Engineer: The site on Kbp, a bacterial potassium binding protein, mixes positive and negative charges with amides and aromatic rings. How does an antibody Fv complement such a varied surface?

The target sequence is: MGNETSKPDFSDVQGGASSTAPDAAAQTYTVVSGDNLSKIAKHVYGNANEWHRIFDANRDQLDNPDRIAPGQVLKIPAKA

The starting Fv is: VH: QVQLQHSGGGLEQPGGSLRISCAASGFNFDDYEMSWVRQAPGKGLQWVSTISDDGNEIHYADSVRGRFTVSRDTSKNMVYLQMNSLRVEDTALYYCVKDLTARSFWGQGTLVTVSS VL: DIQMTQSPATLSVSPGETVTLSCRASQSISNYLAWYRHKAGQAPMILVSGADILMSGAPARFSGSGYGTEFTLTITSLQSEDFAVYYCLQTRILPWTFGQGTKVEVK

Computed backbone of the complex, before any changes:
């Protein structure tokens, strides 16, 4: 394996799928007007019942599950 | 502001049918799953049924599967529970519940009595 | 089906006391556990969900704990409105099931 990356072009590849790609940003969710954690969980997991998984991952910024604000960026943990 | 208004309860004979209803207001009905939970006299709470926000995912407790049908009508903001083949054990106060697995809001309930 | 067993069945206590109610699941439900207070003549009110998340509108004197099969609700400094029946609800595995309830009554 060497290292195909020895002279990478910054616009290329190693994986268009690196952790700094849109997929890393897709591990977060930016709150929009009208959201609550239940609706966000339905959107990102297909299951509103997973809302507390989002709360638990964001206890550094959330102390009340109903106090989220538009523009707030929430971590979206993977399901086990 | 959030309101869940019950209707349709009453007395039926065993083997009979009854439809109970729940009218929702004060929230965007289409965004939330709705559930029925019941409480028989002198007993605890029992989950009965849940219908997803878009109506495509429906679940029932074993004791009612095949006899009860939950449905929703987005044009009227209504949830229904059609109860067929009623049994005495179905006697209970039936609650309509918004968003049961999260911050739930519960209606006042409607009483269904099944006796001969 | 997952059986939820609450203990004690009845608890006689005085206002101002601190109490702990227990809920046990027949198999692991991770933290998919909610607590409700049900006062006579009123609809049930959610207090805690996700085992330990205090829900909006629930008084700060309530706290939940637990994971897997063993869960507790602690009520510090009981108030008059806390004399009620308390239910736990598991939402990990369908059918969702409530415990049979714990009645908290005035001594």
């Amino acid at each position: 394996m060497g290292n195909e990356t020895s002279k990478p072009d910054f616009s290329d590849v190693q994986g268009g799928a690196s952790s700094t790609a849109p997929d890393a940003a897709a591990q977060t969710y930016t709150v929009v007007s009208g959201d609550n954690l239940s609706k966000i969980a339905k959107h990102v997991y297909g299951n509103a019942n997973e809302w507390h998984r989002i709360f638990d991952a964001n206890r550094d910024q959330l102390d009340n599950p109903d106090r989220i604000a538009p523009g707030q960026v929430l971590k979206i943990p993977a399901k086990a | 502001q959030v309101q869940l208004q019950h209707s349709g309860g009453g007395l039926e004979q065993p083997g009979g049918s009854l439809r109970i209803s729940c009218a929702a207001s004060g929230f965007n009905f289409d965004d939330y799953e709705m559930s029925w939970v019941r409480q028989a006299p002198g007993k605890g709470l029992q989950w009965v049924s849940t219908i997803s926000d878009d109506g495509n995912e429906i679940h029932y407790a074993d004791s009612v599967r095949g006899r009860f049908t939950v449905s929703r009508d987005t044009s009227k903001n209504m949830v229904y529970l059609q109860m067929n083949s009623l049994r005495v054990e179905d006697t209970a106060l039936y609650y309509c519940v918004k968003d049961l697995t999260a911050r739930s809001f519960w209606g006042q309930g409607t009483l269904v009595t099944v006796s001969s | 089906d997952i059986q939820m067993t609450q203990s004690p069945a009845t608890l006689s206590v005085s206002p101002g006391e601190t109490v702990t109610l227990s809920c046990r699941a027949s198999q692991s439900i991770s933290n998919y556990l909610a607590w409700y207070r049900h006062k006579a003549g009123q609809a049930p009110m959610i207090l805690v969900s996700g085992a330990d998340i205090l829900m909006s509108g629930a008084p700060a004197r309530f706290s939940g704990s637990g994971y897997g099969t063993e869960f507790t609700l602690t009520i510090t400094s009981l108030q008059s409105e806390d004399f009620a029946v308390y239910y736990c609800l598991q939402t990990r595995i369908l059918p969702w099931t409530f415990g049979q309830g714990t009645k908290v009554e005035v001594k």

Analyst: We can compare changes, numbering residues sequentially along each chain rather than by an antibody scheme. Every structure and outcome here comes from prediction, and none from measurement.

Engineer: Take VH T101D. In CDR-H3, Thr101 rests against the target's Asn49 and makes a backbone hydrogen bond with Trp51.

Analyst: That is computed to be strongly unfavorable. No reliable binding arrangement emerges, so the cause is uncertain, but partly burying a carboxylate near the target's Glu50 could be costly.

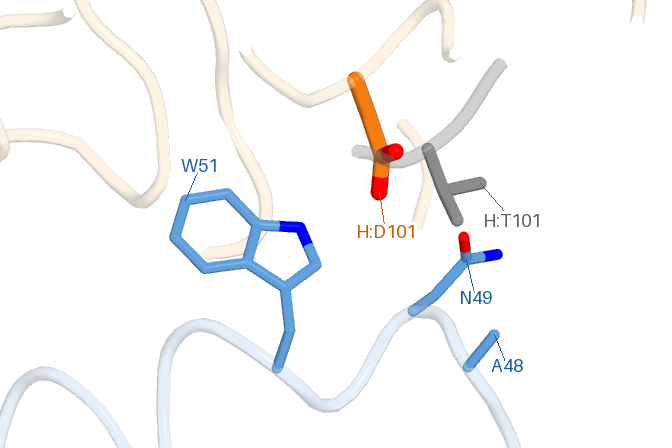
VH T101D beside Ala48, Asn49 and Trp51, with the old side chain gray, the new one orange and target residues blue. Dashes in these pictures mark polar contacts in a single prediction; only those that persist from model to model count as bonds in the text.

Engineer: What about VL Y32I with D52Q? Tyr32 lies against Kbp's Asn49, Glu50 and His52 and hydrogen-bonds to Glu50 and Arg53. Asp52 forms a salt bridge with Arg59, though it sits near the like-charged Asp56.

Analyst: Expect a much weaker binder. The model cannot place it with confidence. Losing the phenol or the charge pair could be responsible.

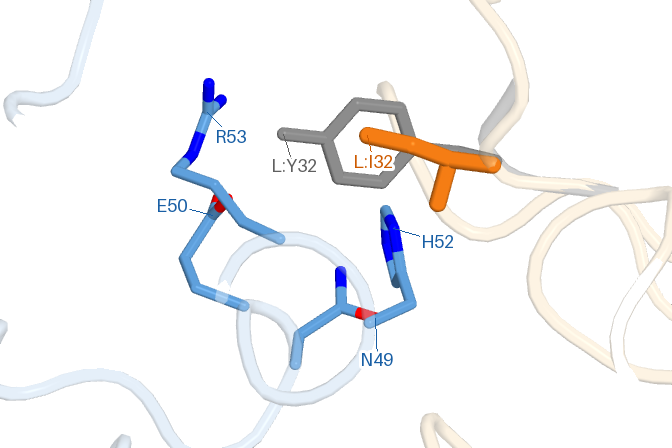
VL Y32I near the target's Asn49, Glu50, His52 and Arg53.

Engineer: And VL S56R? This CDR-L2 serine hydrogen-bonds to the target's Asn64 and Asp66.

Analyst: The change is computed to be highly unfavorable. Arginine only grazes those residues, and VH Asp99 loses its hydrogen bond to Kbp's Ser38. Despite its complementary charge, it is probably too long for the serine's close approach.

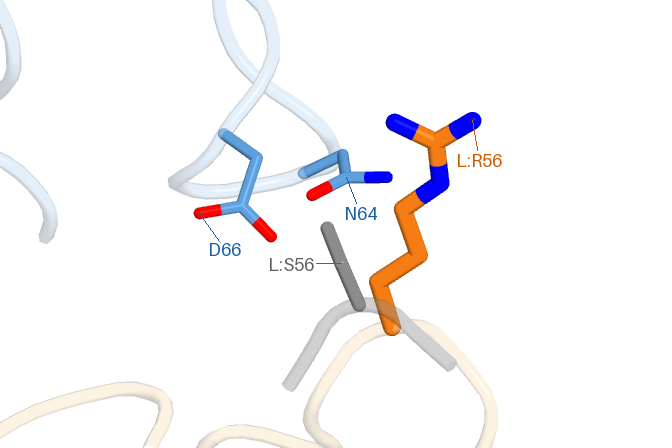
VL S56R with the target's Asn64 and Asp66.

Engineer: Suppose VH Y32D, D53F and T101F join VL Y32I. VH Tyr32 contacts Kbp's Asn36 and Lys39, and Asp53 pairs with Lys42. VH Thr101 and VL Tyr32 share the stretch around Asn49.

Analyst: This design is expected to bind far more weakly. It has no dependable modelled complex, and with so many polar contacts altered, no single change can be blamed.

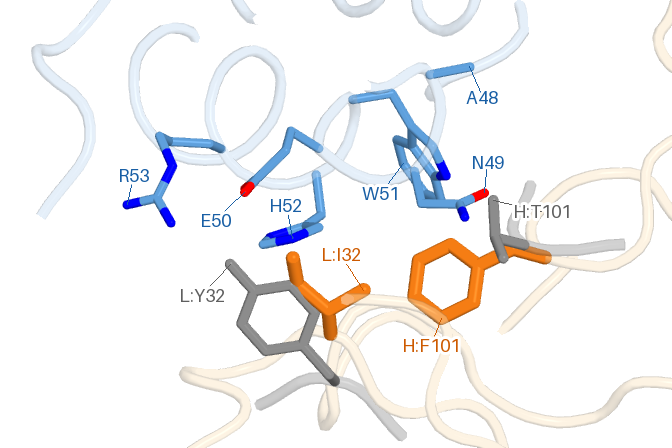
VL Y32I and VH T101F along the target stretch from Ala48 to Arg53.

Engineer: What does VL Y32F do alone? It removes just the hydroxyl from the tyrosine that bonds to the target's Glu50 and Arg53.

Analyst: The computed effect is very unfavorable. The ring still covers Asn49, Glu50 and His52, but its hydrogen bonds vanish, and others shift around Asn49 and Ser38. Packing alone apparently cannot satisfy this charged patch.

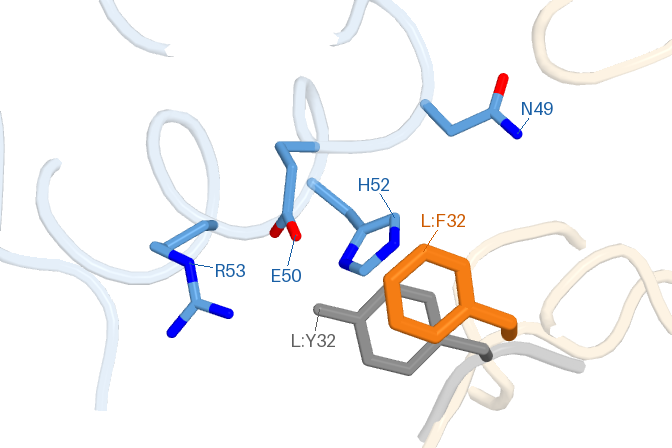
VL Y32F beside the target's Asn49, Glu50, His52 and Arg53.

Engineer: Consider VH Y32L with VL Y32W, G50L and I53T. Besides the tyrosines, this alters Gly50, which skims Kbp's His52, and Ile53, which nestles against Trp51, His52, Phe55 and Pro65.

Analyst: A far weaker binder is expected. Its placement is too uncertain to read contacts from. Crowding near His52, lost hydroxyls and reduced hydrophobic contact are all plausible causes.

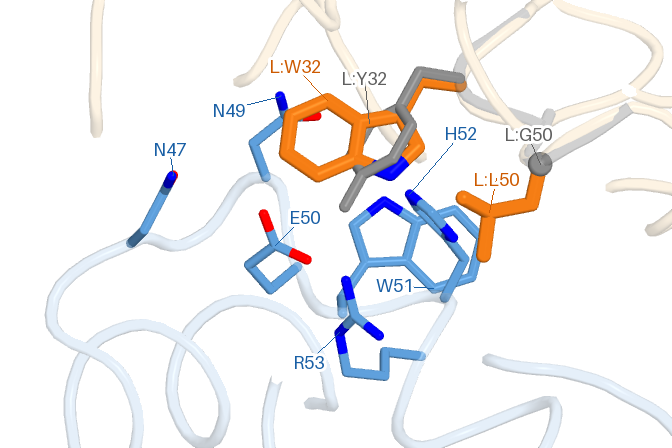
VL Y32W and G50L near the target's Asn47 and the stretch from Asn49 to Arg53.

Engineer: How about VH S52D with VL L94Y? Neither original residue has a consistent target contact.

Analyst: The pair is computed to be favorable, and this design becomes the current lead. VH Asp52 joins Asp53 in pairing with Kbp's Lys42, while VL Tyr94 brushes Asn49. Asn49 also trades its hydrogen bonding with VL Thr91 for VH Glu33. The added salt bridge is the likelier contributor, though the changes come together.

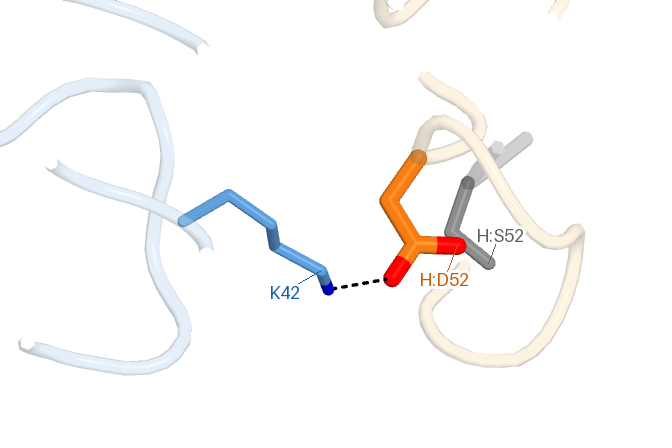
VH S52D with the target's Lys42.

Engineer: On that lead, what follows from VL I53G, at the isoleucine touching the target's Trp51, His52, Phe55 and Pro65?

Analyst: It is computed to be sharply unfavorable. Glycine scarcely reaches Phe55, Asp63 and Pro65, and the Fv shifts position. New polar contacts elsewhere seemingly cannot make up for leaving this hydrophobic patch unfilled.

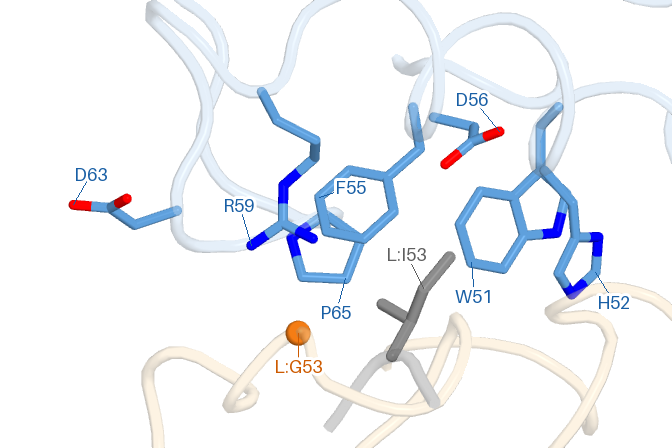
VL I53G amid target residues including Trp51, His52, Phe55 and Pro65.

Engineer: Now take VH Y32W and R103N with VL Y32N and M55I. VH Tyr32 bonds to Kbp's Asn36, and Arg103 pairs with Asp66. VL Tyr32 bonds to Glu50 and Arg53, and Met55 touches Trp51 and Pro65.

Analyst: The result is expected to be a weaker binder. VL Asn32 keeps the hydrogen bonds without the ring's packing, and Ile55 misses Pro65. VH Trp32 only leans on Asn36, and Asn103 replaces the salt bridge with a hydrogen bond. The Fv also moves, so the cost may be spread widely.

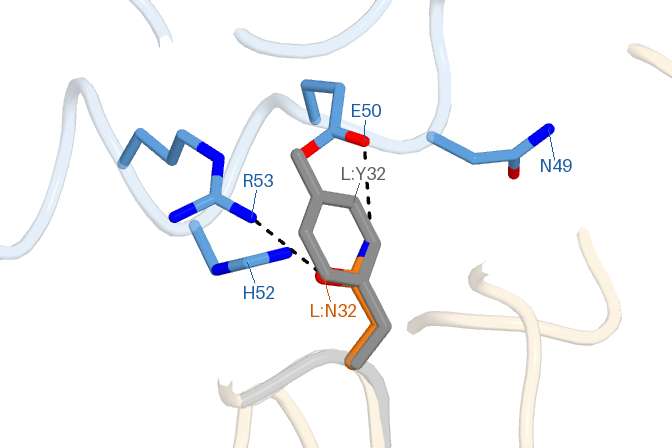
VL Y32N near the target's Asn49, Glu50, His52 and Arg53.

Engineer: And VL I53W, putting a larger side chain where isoleucine meets the target's Trp51 and Phe55?

Analyst: That too is computed to be very unfavorable, with no trustworthy complex. Taken with the glycine result, it suggests a snug space that needs filling but cannot hold an indole.

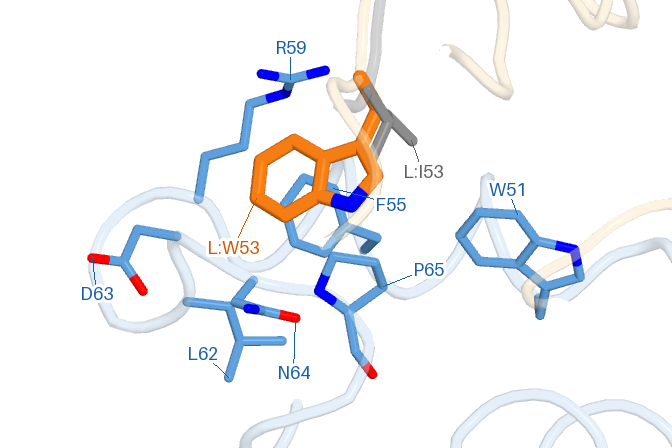
VL I53W near target residues including Trp51, Phe55, Arg59 and Pro65.

Engineer: What about VH N28D with D52S? Asn28 has no lasting target contact, and Asp52 pairs with Kbp's Lys42.

Analyst: Binding is expected to be weaker. Asp28 finds no steady partner, Ser52 hardly reaches Lys42, and VH Thr101 loses its backbone bond to Trp51. This supports a role for the salt bridge, although N28D could contribute.

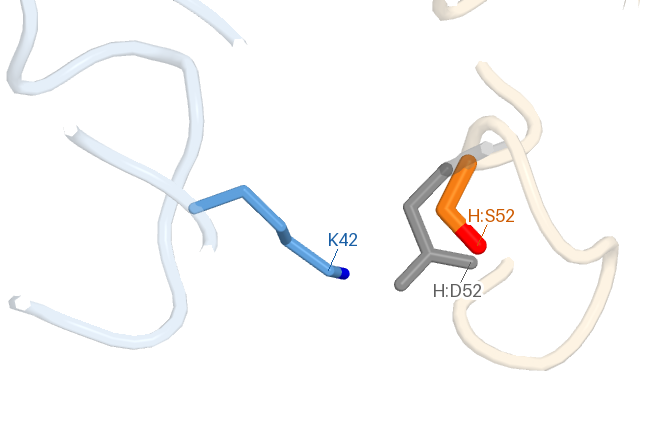
VH D52S beside the target's Lys42.

Engineer: Suppose VH D99E accompanies VL I53G. In this lead, Asp99 just brushes the target's Ser38, while Ile53 fills the patch by Trp51.

Analyst: The combination is computed to be strongly unfavorable. Glu99 gains a hydrogen bond to Kbp's Asn36, but Gly53 retains only a faint contact with Phe55. Since I53G is so costly alone, we learn little about the glutamate.

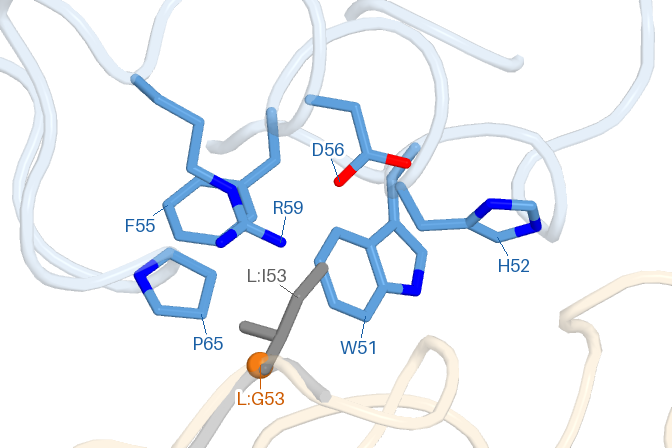
VL I53G with target residues including Trp51, His52, Phe55 and Pro65.

Engineer: And VL T91F, in CDR-L3? Thr91 no longer holds a steady target contact.

Analyst: This one is expected to be a stronger binder, and it takes over as the current lead. Phe91 settles against Kbp's Asn49 and His52. The ring probably covers unused surface, outweighing a lost hydrogen bond between VH Thr101 and Trp51.

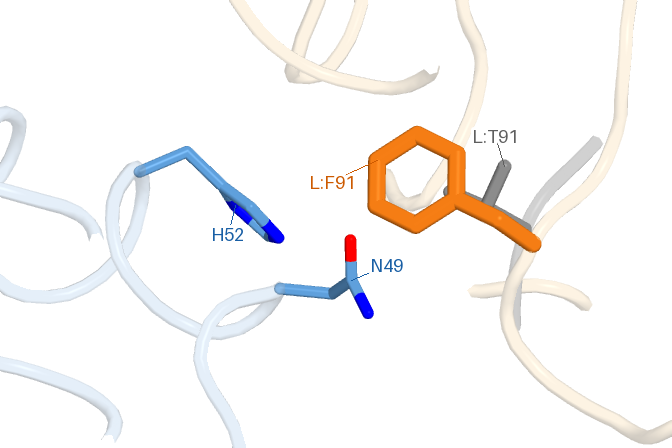
VL T91F with the target's Asn49 and His52.

Engineer: Consider VH A102R and R103S with VL S30D and I93V. Ala102 touches the target's Trp51, and Arg103 pairs with Asp66. Neither VL residue makes steady contact.

Analyst: Together they are computed to be favorable, and all carry forward into the current lead. Arg102 takes over the Asp66 salt bridge, lies against Trp51 and hydrogen-bonds to Asn36 and Ser38. Ser103 only grazes Asp66, and the VL positions still lack partners. Relocating the arginine is a plausible explanation, but it is not isolated.

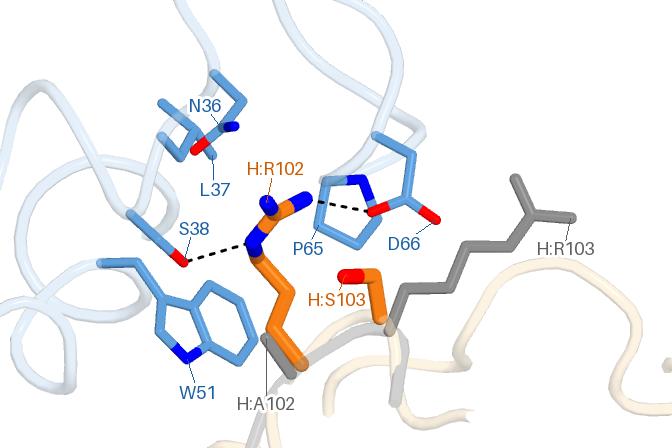
VH A102R and R103S among target residues including Asn36, Ser38, Trp51 and Asp66.

Engineer: What happens with VH D31I and D53E? These aspartates form salt bridges with Kbp's Lys39 and Lys42, respectively.

Analyst: The computed effect is about neutral, so the lead stays. Ile31 rests on Lys39 without the charge pair, while Glu53 keeps the bridge to Lys42 and adds packing. The Lys39 bridge may be dispensable, or the changes may offset each other.

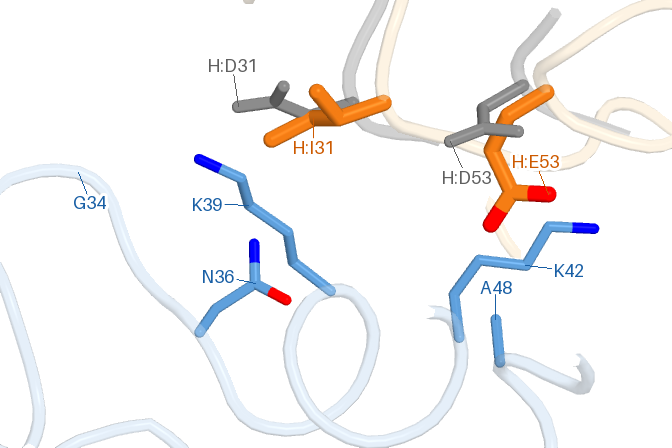
VH D31I and D53E near target residues including Lys39 and Lys42.

Engineer: And VH D31Y with D53Y, replacing the same lysine-paired aspartates?

Analyst: Here a weaker binder is expected. Tyr31 touches Kbp's Gly34 and Lys39 and bonds to Asn36 through backbone, while Tyr53 lies against Lys42. VH Glu57 picks up a bridge to Lys42, but VL Asn31 loses its bond to Asp56. The comparison with D31I and D53E suggests that VH position 53 prefers an acid, though ring bulk could also matter.

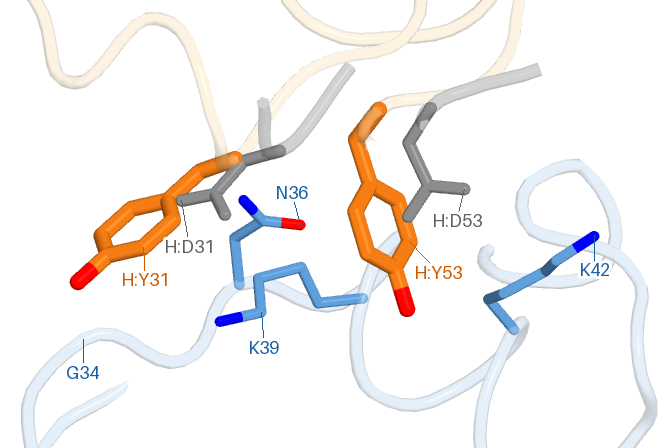
VH D31Y and D53Y with the target's Gly34, Asn36, Lys39 and Lys42.

Engineer: How about VH S103L with VL Y94F? Ser103 lightly touches the target's Asp66, and Tyr94 does the same at Asn49.

Analyst: The pair is computed to be unfavorable. Leu103 presses against Asp66, and Phe94 has no consistent contact. Shielding a carboxylate with hydrocarbon may be costly, as may losing the hydroxyl.

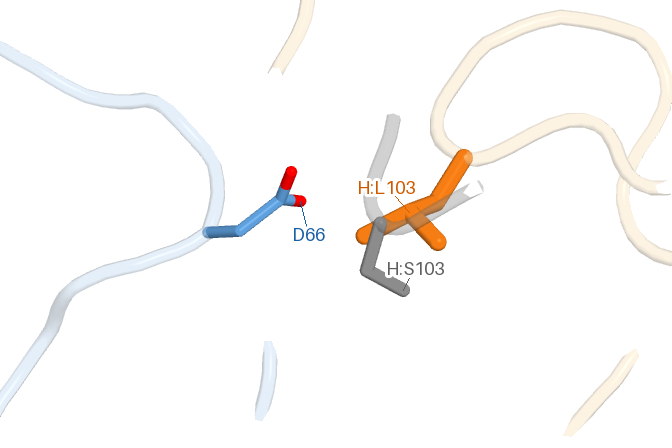
VH S103L beside the target's Asp66.

Engineer: Which design comes out best overall?

Analyst: The current lead, carrying VH S52D, A102R and R103S with VL S30D, T91F, I93V and L94Y. Its interface is confidently modelled, and it is expected to bind far more strongly than the start.

Its sequence is: VH: QVQLQHSGGGLEQPGGSLRISCAASGFNFDDYEMSWVRQAPGKGLQWVSTIDDDGNEIHYADSVRGRFTVSRDTSKNMVYLQMNSLRVEDTALYYCVKDLTRSSFWGQGTLVTVSS VL: DIQMTQSPATLSVSPGETVTLSCRASQSIDNYLAWYRHKAGQAPMILVSGADILMSGAPARFSGSGYGTEFTLTITSLQSEDFAVYYCLQFRVYPWTFGQGTKVEVK

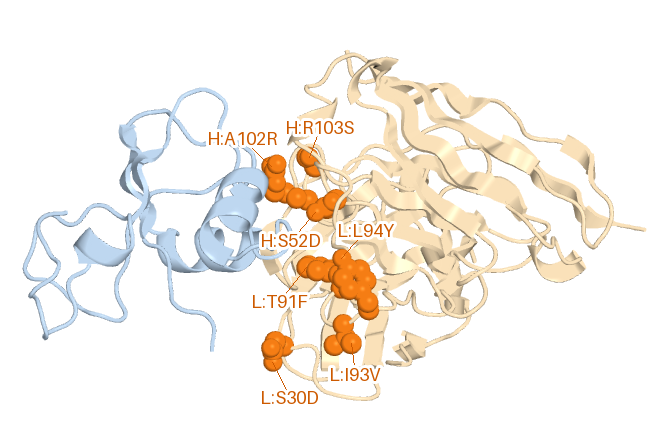
The whole final complex, with the target pale blue, the binder pale orange and side chains that differ from the start as orange spheres.

Engineer: So what does this target want from a binder?

Analyst: The predictions favor a medium-sized hydrophobic side chain, isoleucine, at VL 53 against Kbp's Trp51, Phe55 and Pro65. They favor tyrosine at VL 32, with its hydroxyl for Glu50 and Arg53, and phenylalanine at VL 91 over Asn49 and His52. Small, neutral polar residues suit VH 101 beside Asn49 and VL 56 beside Asn64 and Asp66. On evidence from grouped changes, they also favor acids at VH 52 and 53 for Lys42, and arginine at VH 102 reaching Asp66.

They argue against emptying or overfilling VL 53, removing the VL Tyr32 hydroxyl, and placing aspartate at VH 101 or arginine at VL 56. An added charge appears useful only where it has both a partner and room to reach it.